Side-chain replacements in a nanobody against an aldehyde dehydrogenase

Target, an aldehyde dehydrogenase from Beijerinckiaceae: MAEKRVVDEGNQDDMGRILGYYVYADTEIWFEDDKVSRKDGPAVITPDGVERYYVNGKEITVEVRDFFAEHRWNPKKALSTPEKVAAFQEKFCK

Starting nanobody, numbered sequentially rather than by an antibody scheme: QVQLVESGGGLVQVGGSLRLSCVVSGSDFEYYTIGWYRQAPGKRREMVADIPTKVYIYYAGSVKGRFTISRDNAKKTSYLQMNNVKPEDTGVYYCRLGVSNKYWGQGTQVTVSS

All structures and binding outcomes described here were estimated by computation, and none was measured.

1. The first round made the replacement Y103P at the end of the binder's CDR3, where the tyrosine only grazed target D34. Predicted affinity fell sharply, and the variant had no reliable placement on the target. So slight a contact hardly explained the loss. More likely, proline, which restricts the backbone and lacks an amide hydrogen, distorted the base of the loop.

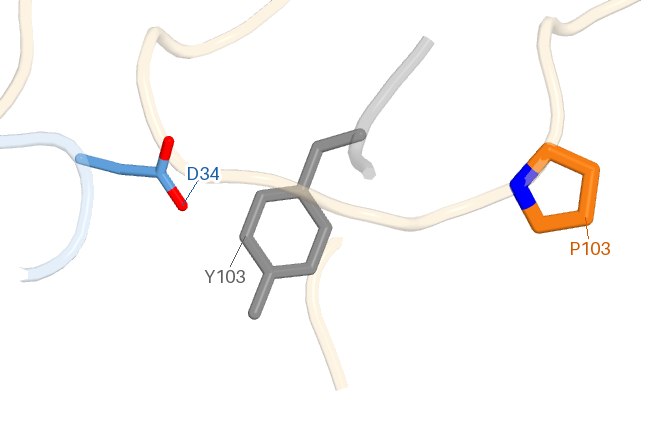
Y103P laid onto the earlier pose near target D34, with the old side chain gray, the new one orange and target residues blue, as in all close-ups. Throughout, dashed lines are the polar contacts of just the one model drawn; only those that persist from model to model count as bonds in the text.

2. P52F/V99Y enlarged two binder residues. P52 in CDR2 had rested against target Y24, I29 and F31, while V99 in CDR3 had touched target Y22 and F31 and made backbone hydrogen bonds to R5 and D34. The running best was predicted to remain much the better binder. No convincing complex emerged, perhaps through crowding near target F31, but the round could not show which ring was responsible.

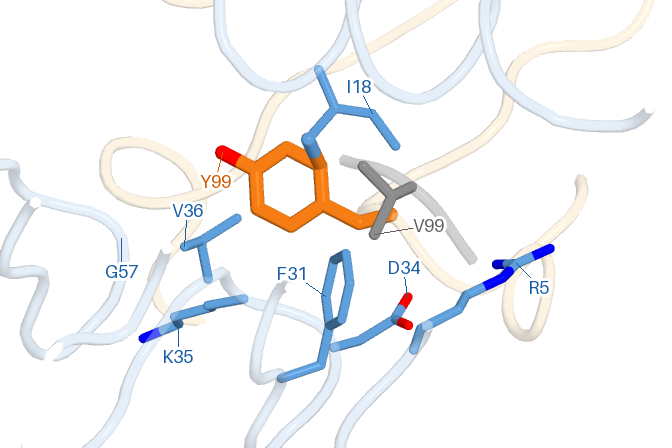
V99Y with target R5, I18, F31, D34, K35, V36 and G57.

3. D50N/Y58W altered two hydrogen-bonding residues in CDR2. Binder D50 had bonded to target Y24, and binder Y58 to target T27 while lying against Y24 and I29. The variant was modelled as a far worse binder than the running best, and its position was uncertain. Removing the carboxylate or the phenolic hydroxyl may have broken these bonds, although the two effects were not separated.

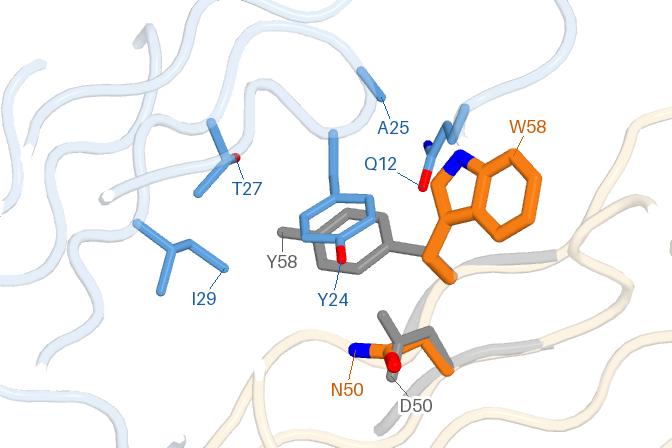
D50N/Y58W laid onto the earlier pose, with target Q12, Y24, A25, T27 and I29.

4. P52L/K54E replaced the CDR2 proline that touched target Y24, I29 and F31, along with a lysine that had no steady partner. Per the model, the pair raised affinity, and the variant became the running best. The binder shifted, setting L52 against target Y22 and F31 and leaving E54 near the like charge of target E59. A better nonpolar fit seemed the likelier explanation, but neither replacement had been made alone.

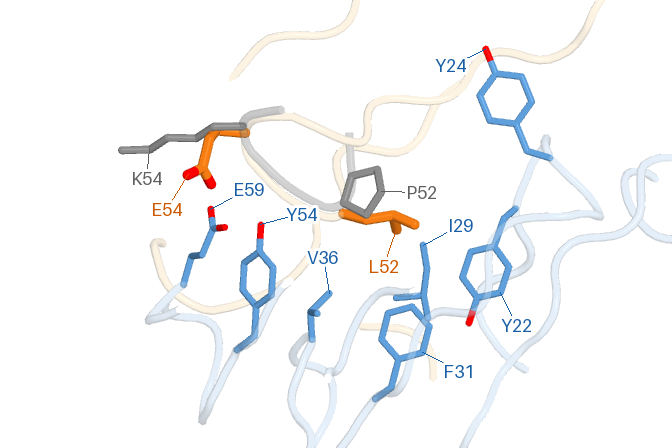
P52L/K54E with target Y22, Y24, I29, F31, V36, Y54 and E59.

5. Y32K put a positive charge in CDR1, where the tyrosine had lain against target D34 and K35. The model suggested that affinity stayed about where it was, and the tyrosine was kept. Lysine touched the same residues in a shifted pose. Binder T33 gained a backbone hydrogen bond with target D34, while binder Y56 lost contact with target T46, changes that may have offset each other.

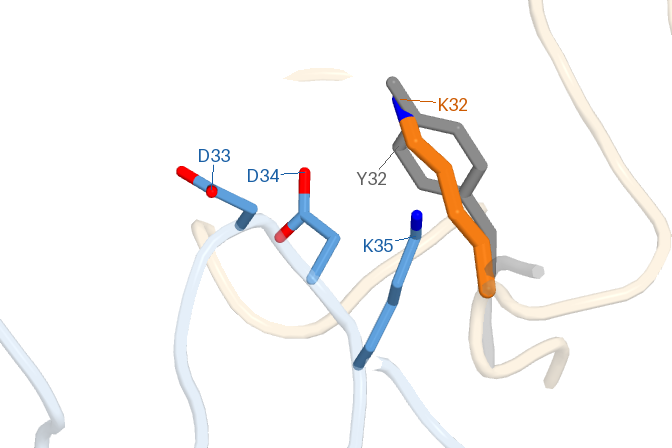
Y32K with target D33, D34 and K35, the old binder laid onto the new pose.

6. Y56E replaced a CDR2 tyrosine that had covered target strand residues V44, T46 and R52 and hydrogen-bonded to the arginine. Predicted affinity rose, and E56 was carried forward. The glutamate formed a salt bridge with target R52 and touched I29. As the pose adjusted, binder V55 met target R52 and binder T33 eased away from target F31. The charge pairing probably outweighed the lost aromatic surface.

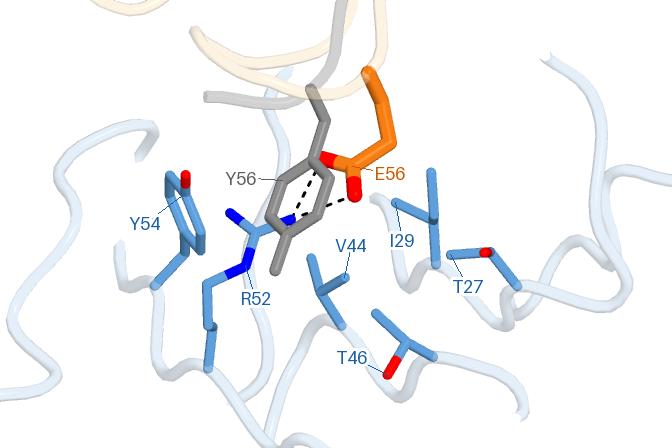
Y56E with target T27, I29, V44, T46, R52 and Y54.

7. L97I moved the branch point of a CDR3 side chain that only brushed target D34. The running best was predicted to be the better binder and was retained. The pose shifted, and isoleucine made no lasting contact with the target. The contacts explained little, though branching next to the backbone might have changed the shape of the loop.

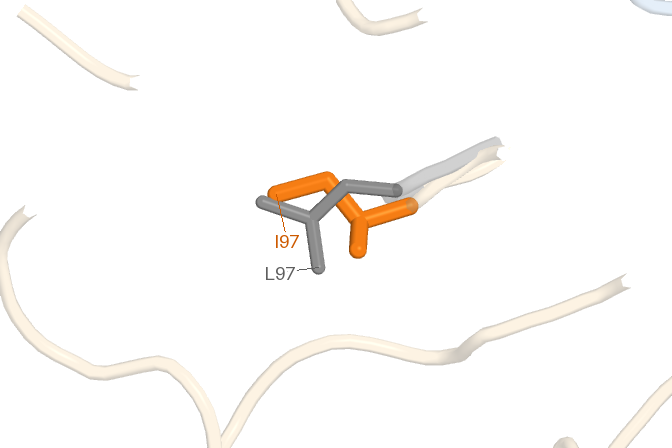
L97I, with the old binder laid onto the new pose.

8. V55I/R96Y enlarged the CDR2 valine lying against target R52 and replaced a CDR3 arginine that had no steady target contact. The variant was computed to be a much worse binder than the running best, with no dependable pose. The loss could have been indirect, since a residue such as binder R96 may support a loop without touching the target.

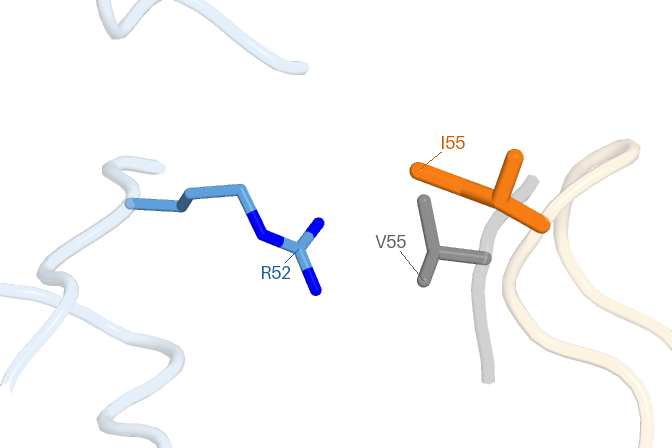
V55I laid onto the earlier pose beside target R52.

9. V55R gave the same CDR2 position, in contact with target R52, a long cationic side chain. Per the model, affinity was essentially unaltered, and valine stayed. In a shifted pose the new arginine still lay against target R52 despite their like charges. Its flexibility may have let it keep the contact while limiting repulsion.

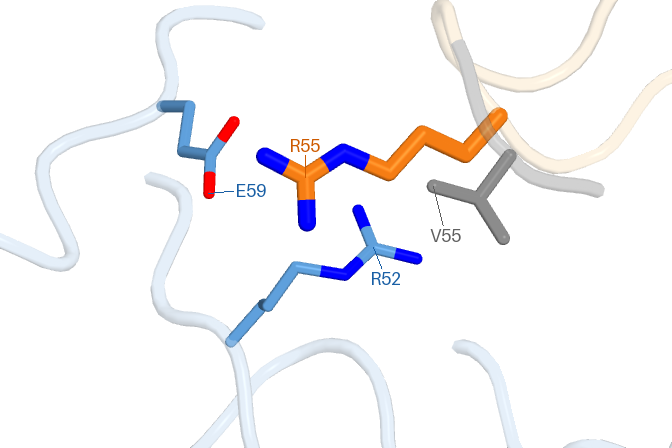
V55R with target R52 and E59.

10. L52P restored the original proline in CDR2, where leucine now rested on target F31. The model suggested that affinity ended far lower than before, and it found no trustworthy arrangement of the complex. With E54 and E56 present, the binder apparently depended on a larger nonpolar side chain at position 52, or on a less constrained backbone there.

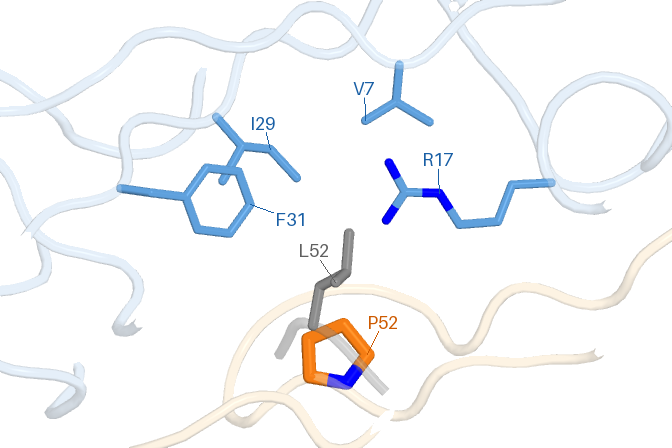
L52P laid onto the earlier pose, with target V7, R17, I29 and F31.

11. I57V/Y103M changed two peripheral binder residues. I57 in CDR2 had no persistent target contact, and Y103 in CDR3 only skimmed target D34. Predicted affinity dropped steeply, and the variant could not be placed with confidence. Direct contacts did not account for this. Together with the first round, it hinted at a structural role for Y103, although I57V could also have contributed.

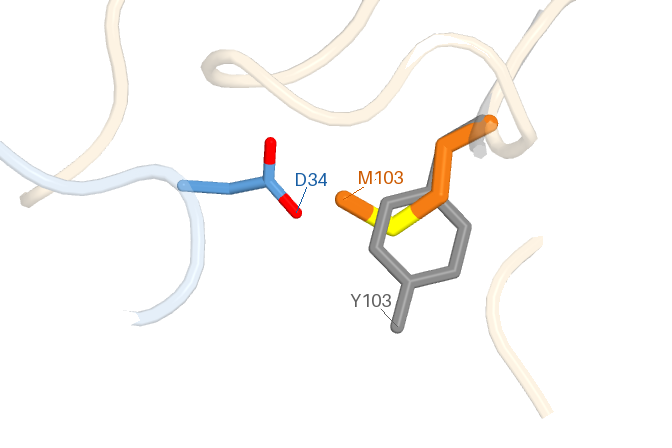
Y103M laid onto the earlier pose near target D34.

12. T33V/T53N replaced two binder threonines. T33 in CDR1 had lightly touched target F31, D34 and V36, while T53 in CDR2 had sat against target V36 and Y54. The running best was expected to remain the better binder by a wide margin, and the variant had no well-defined pose. Losing the hydroxyl at position 33 or the methyl group at position 53 could have spoiled the fit.

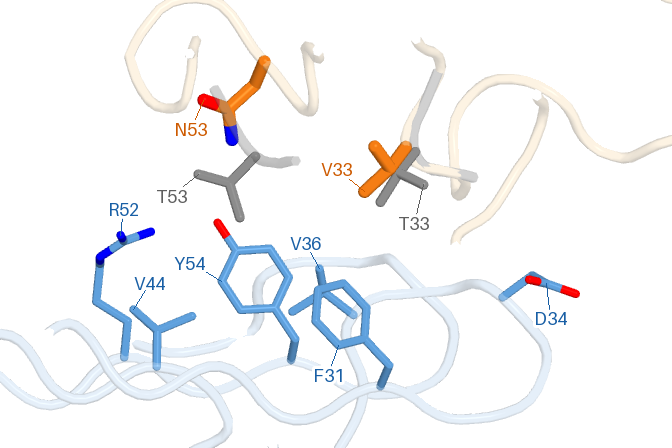
T33V/T53N laid onto the earlier pose, with target F31, D34, V36, V44, R52 and Y54.

13. L52F introduced an aromatic ring where the CDR2 leucine met target F31. The variant was predicted to be a better binder than the running best and took its place. Phenylalanine reached both I29 and F31 of the target. In the shifted pose, binder T33 regained its contact with target F31 and formed a backbone-to-backbone hydrogen bond with D34. The ring probably filled this hydrophobic patch more completely. That cast suspicion on V99Y in round 2, although the surrounding sequence had since changed.

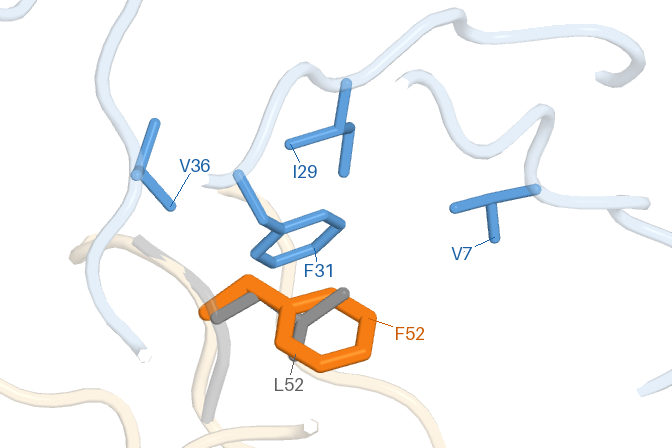
L52F with target V7, I29, F31 and V36, the old binder laid onto the new pose.

14. Y31K replaced the CDR1 tyrosine that lay across target loop residues K35, G57 and K58. Per the model, it greatly lowered affinity, and no credible complex was obtained. A lysine here would have lacked the flat surface of the ring and brought a positive charge close to two target lysines, and either change could have been costly.

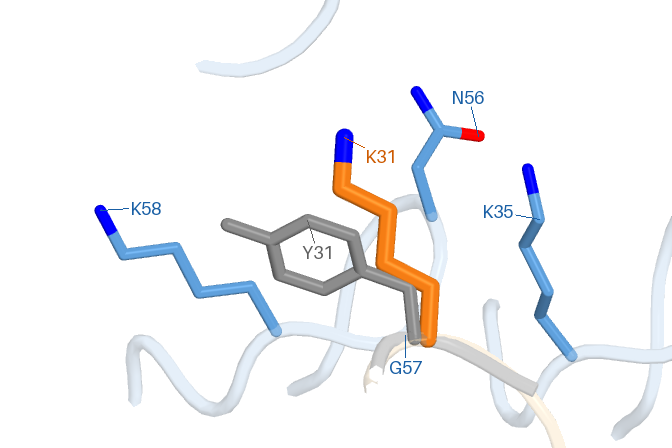
Y31K laid onto the earlier pose, with target K35, N56, G57 and K58.

15. L97Y placed a bulkier residue at the CDR3 position that just reached target D34. The model suggested that affinity was left far lower than before. Tyrosine found no steady target partner, and the backbone hydrogen bond between binder T33 and target D34 disappeared. As with L97I, the result suggested that leucine helped to arrange the binder's own loops.

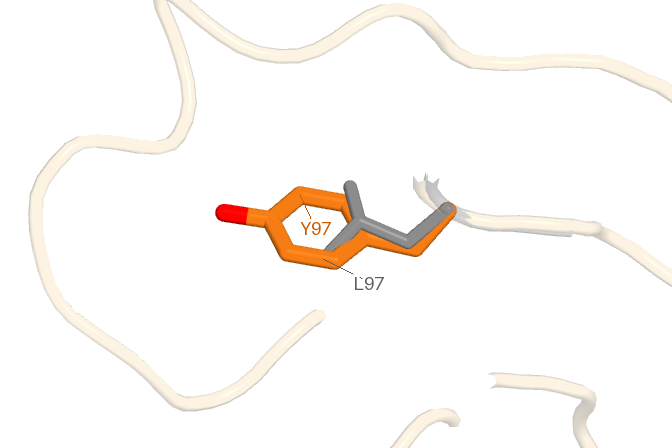
L97Y, with the old binder laid onto the new pose.

16. V55I, this time alone, added a carbon to the CDR2 valine resting on target R52. Predicted affinity held about steady, and the running best was unchanged. The pose shifted, isoleucine only grazed target R52, and binder T33 lost its backbone bond to target D34, so that bond alone seemed not to be decisive. The tolerance of V55I pointed to R96Y as the likelier cause of the loss in round 8, albeit in a slightly different background.

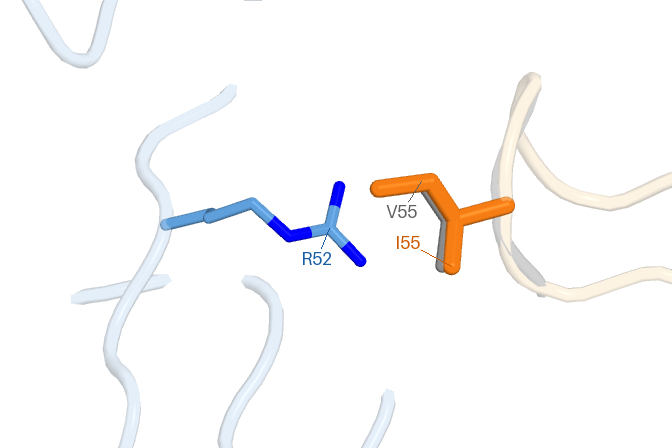
V55I beside target R52, the old binder laid onto the new pose.

17. S100D put a carboxylate in CDR3, where serine had hydrogen-bonded to target D34 through both its backbone and its side chain. The running best was predicted to bind far better, and the variant's placement became unreliable. Aspartate would have removed a hydrogen-bond donor and set two negative charges side by side, a plausible reason for the loss.

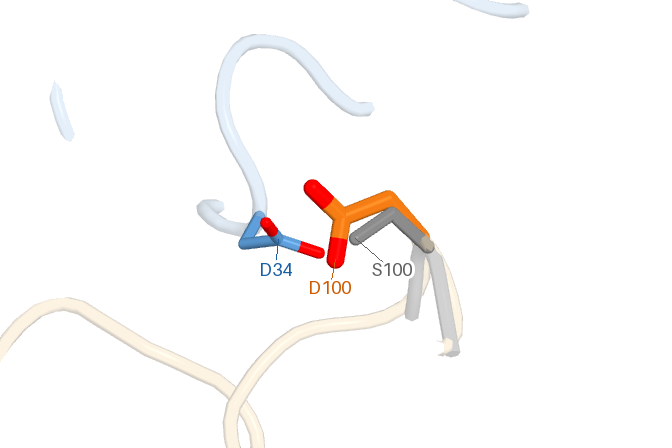
S100D laid onto the earlier pose beside target D34.

18. I57V/V99N shortened the CDR2 isoleucine, which had no steady target contact, and replaced the CDR3 valine that touched target F31 and made a backbone hydrogen bond to D34. The variant was modelled as a far worse binder than the running best and lacked a convincing pose. A polar amide probably suited target F31 poorly. However, I57V appeared in both this pair and that of round 11 and was never tested alone.

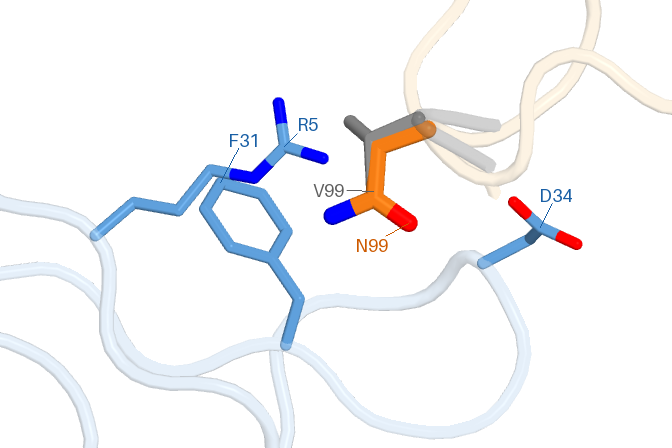
V99N laid onto the earlier pose, with target R5, F31 and D34.

The best design overall carried P52F/K54E/Y56E, had a confidently modelled interface, and was predicted to bind far better than the starting nanobody: QVQLVESGGGLVQVGGSLRLSCVVSGSDFEYYTIGWYRQAPGKRREMVADIFTEVEIYYAGSVKGRFTISRDNAKKTSYLQMNNVKPEDTGVYYCRLGVSNKYWGQGTQVTVSS

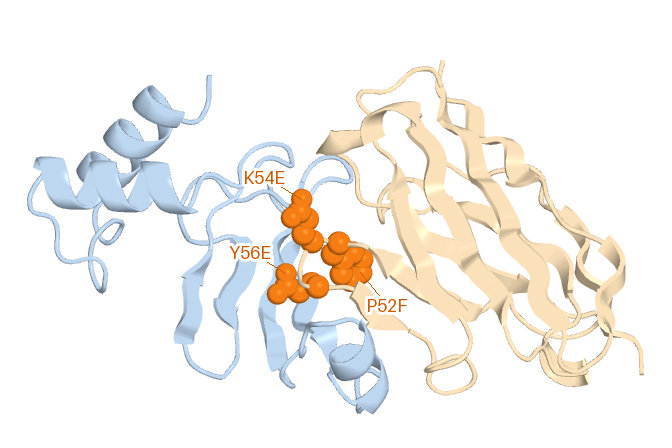
The final complex, with the target pale blue, the binder pale orange and the side chains that differ from the start as orange spheres.

The predictions favored a binder that covered the target's hydrophobic I29 and F31 and satisfied the charged R52 and D34 nearby. In CDR2, this meant a large nonpolar side chain at position 52, with phenylalanine the best of those tried, and a glutamate at 56 to pair with target R52. In CDR3, the small nonpolar V99 met target F31, and S100 hydrogen-bonded to target D34. In CDR1, the ring of Y31 lay against target K35, G57 and K58. Binder T33 and T53 completed the surface, the first against target F31 and the backbone of D34, the second against target V36 and Y54. Binder positions 32 and 55 tolerated the single replacements tried, and the contribution of E54 remained unresolved.

The predictions disfavored lysine at binder position 31 and aspartate at 100, each facing a like charge, as well as a return to proline at 52. They also argued for keeping L97 and Y103 despite their scant contact with the target. The case for leaving binder T33, D50, T53, I57, Y58, R96 and V99 unchanged was less certain, because it rested on paired replacements.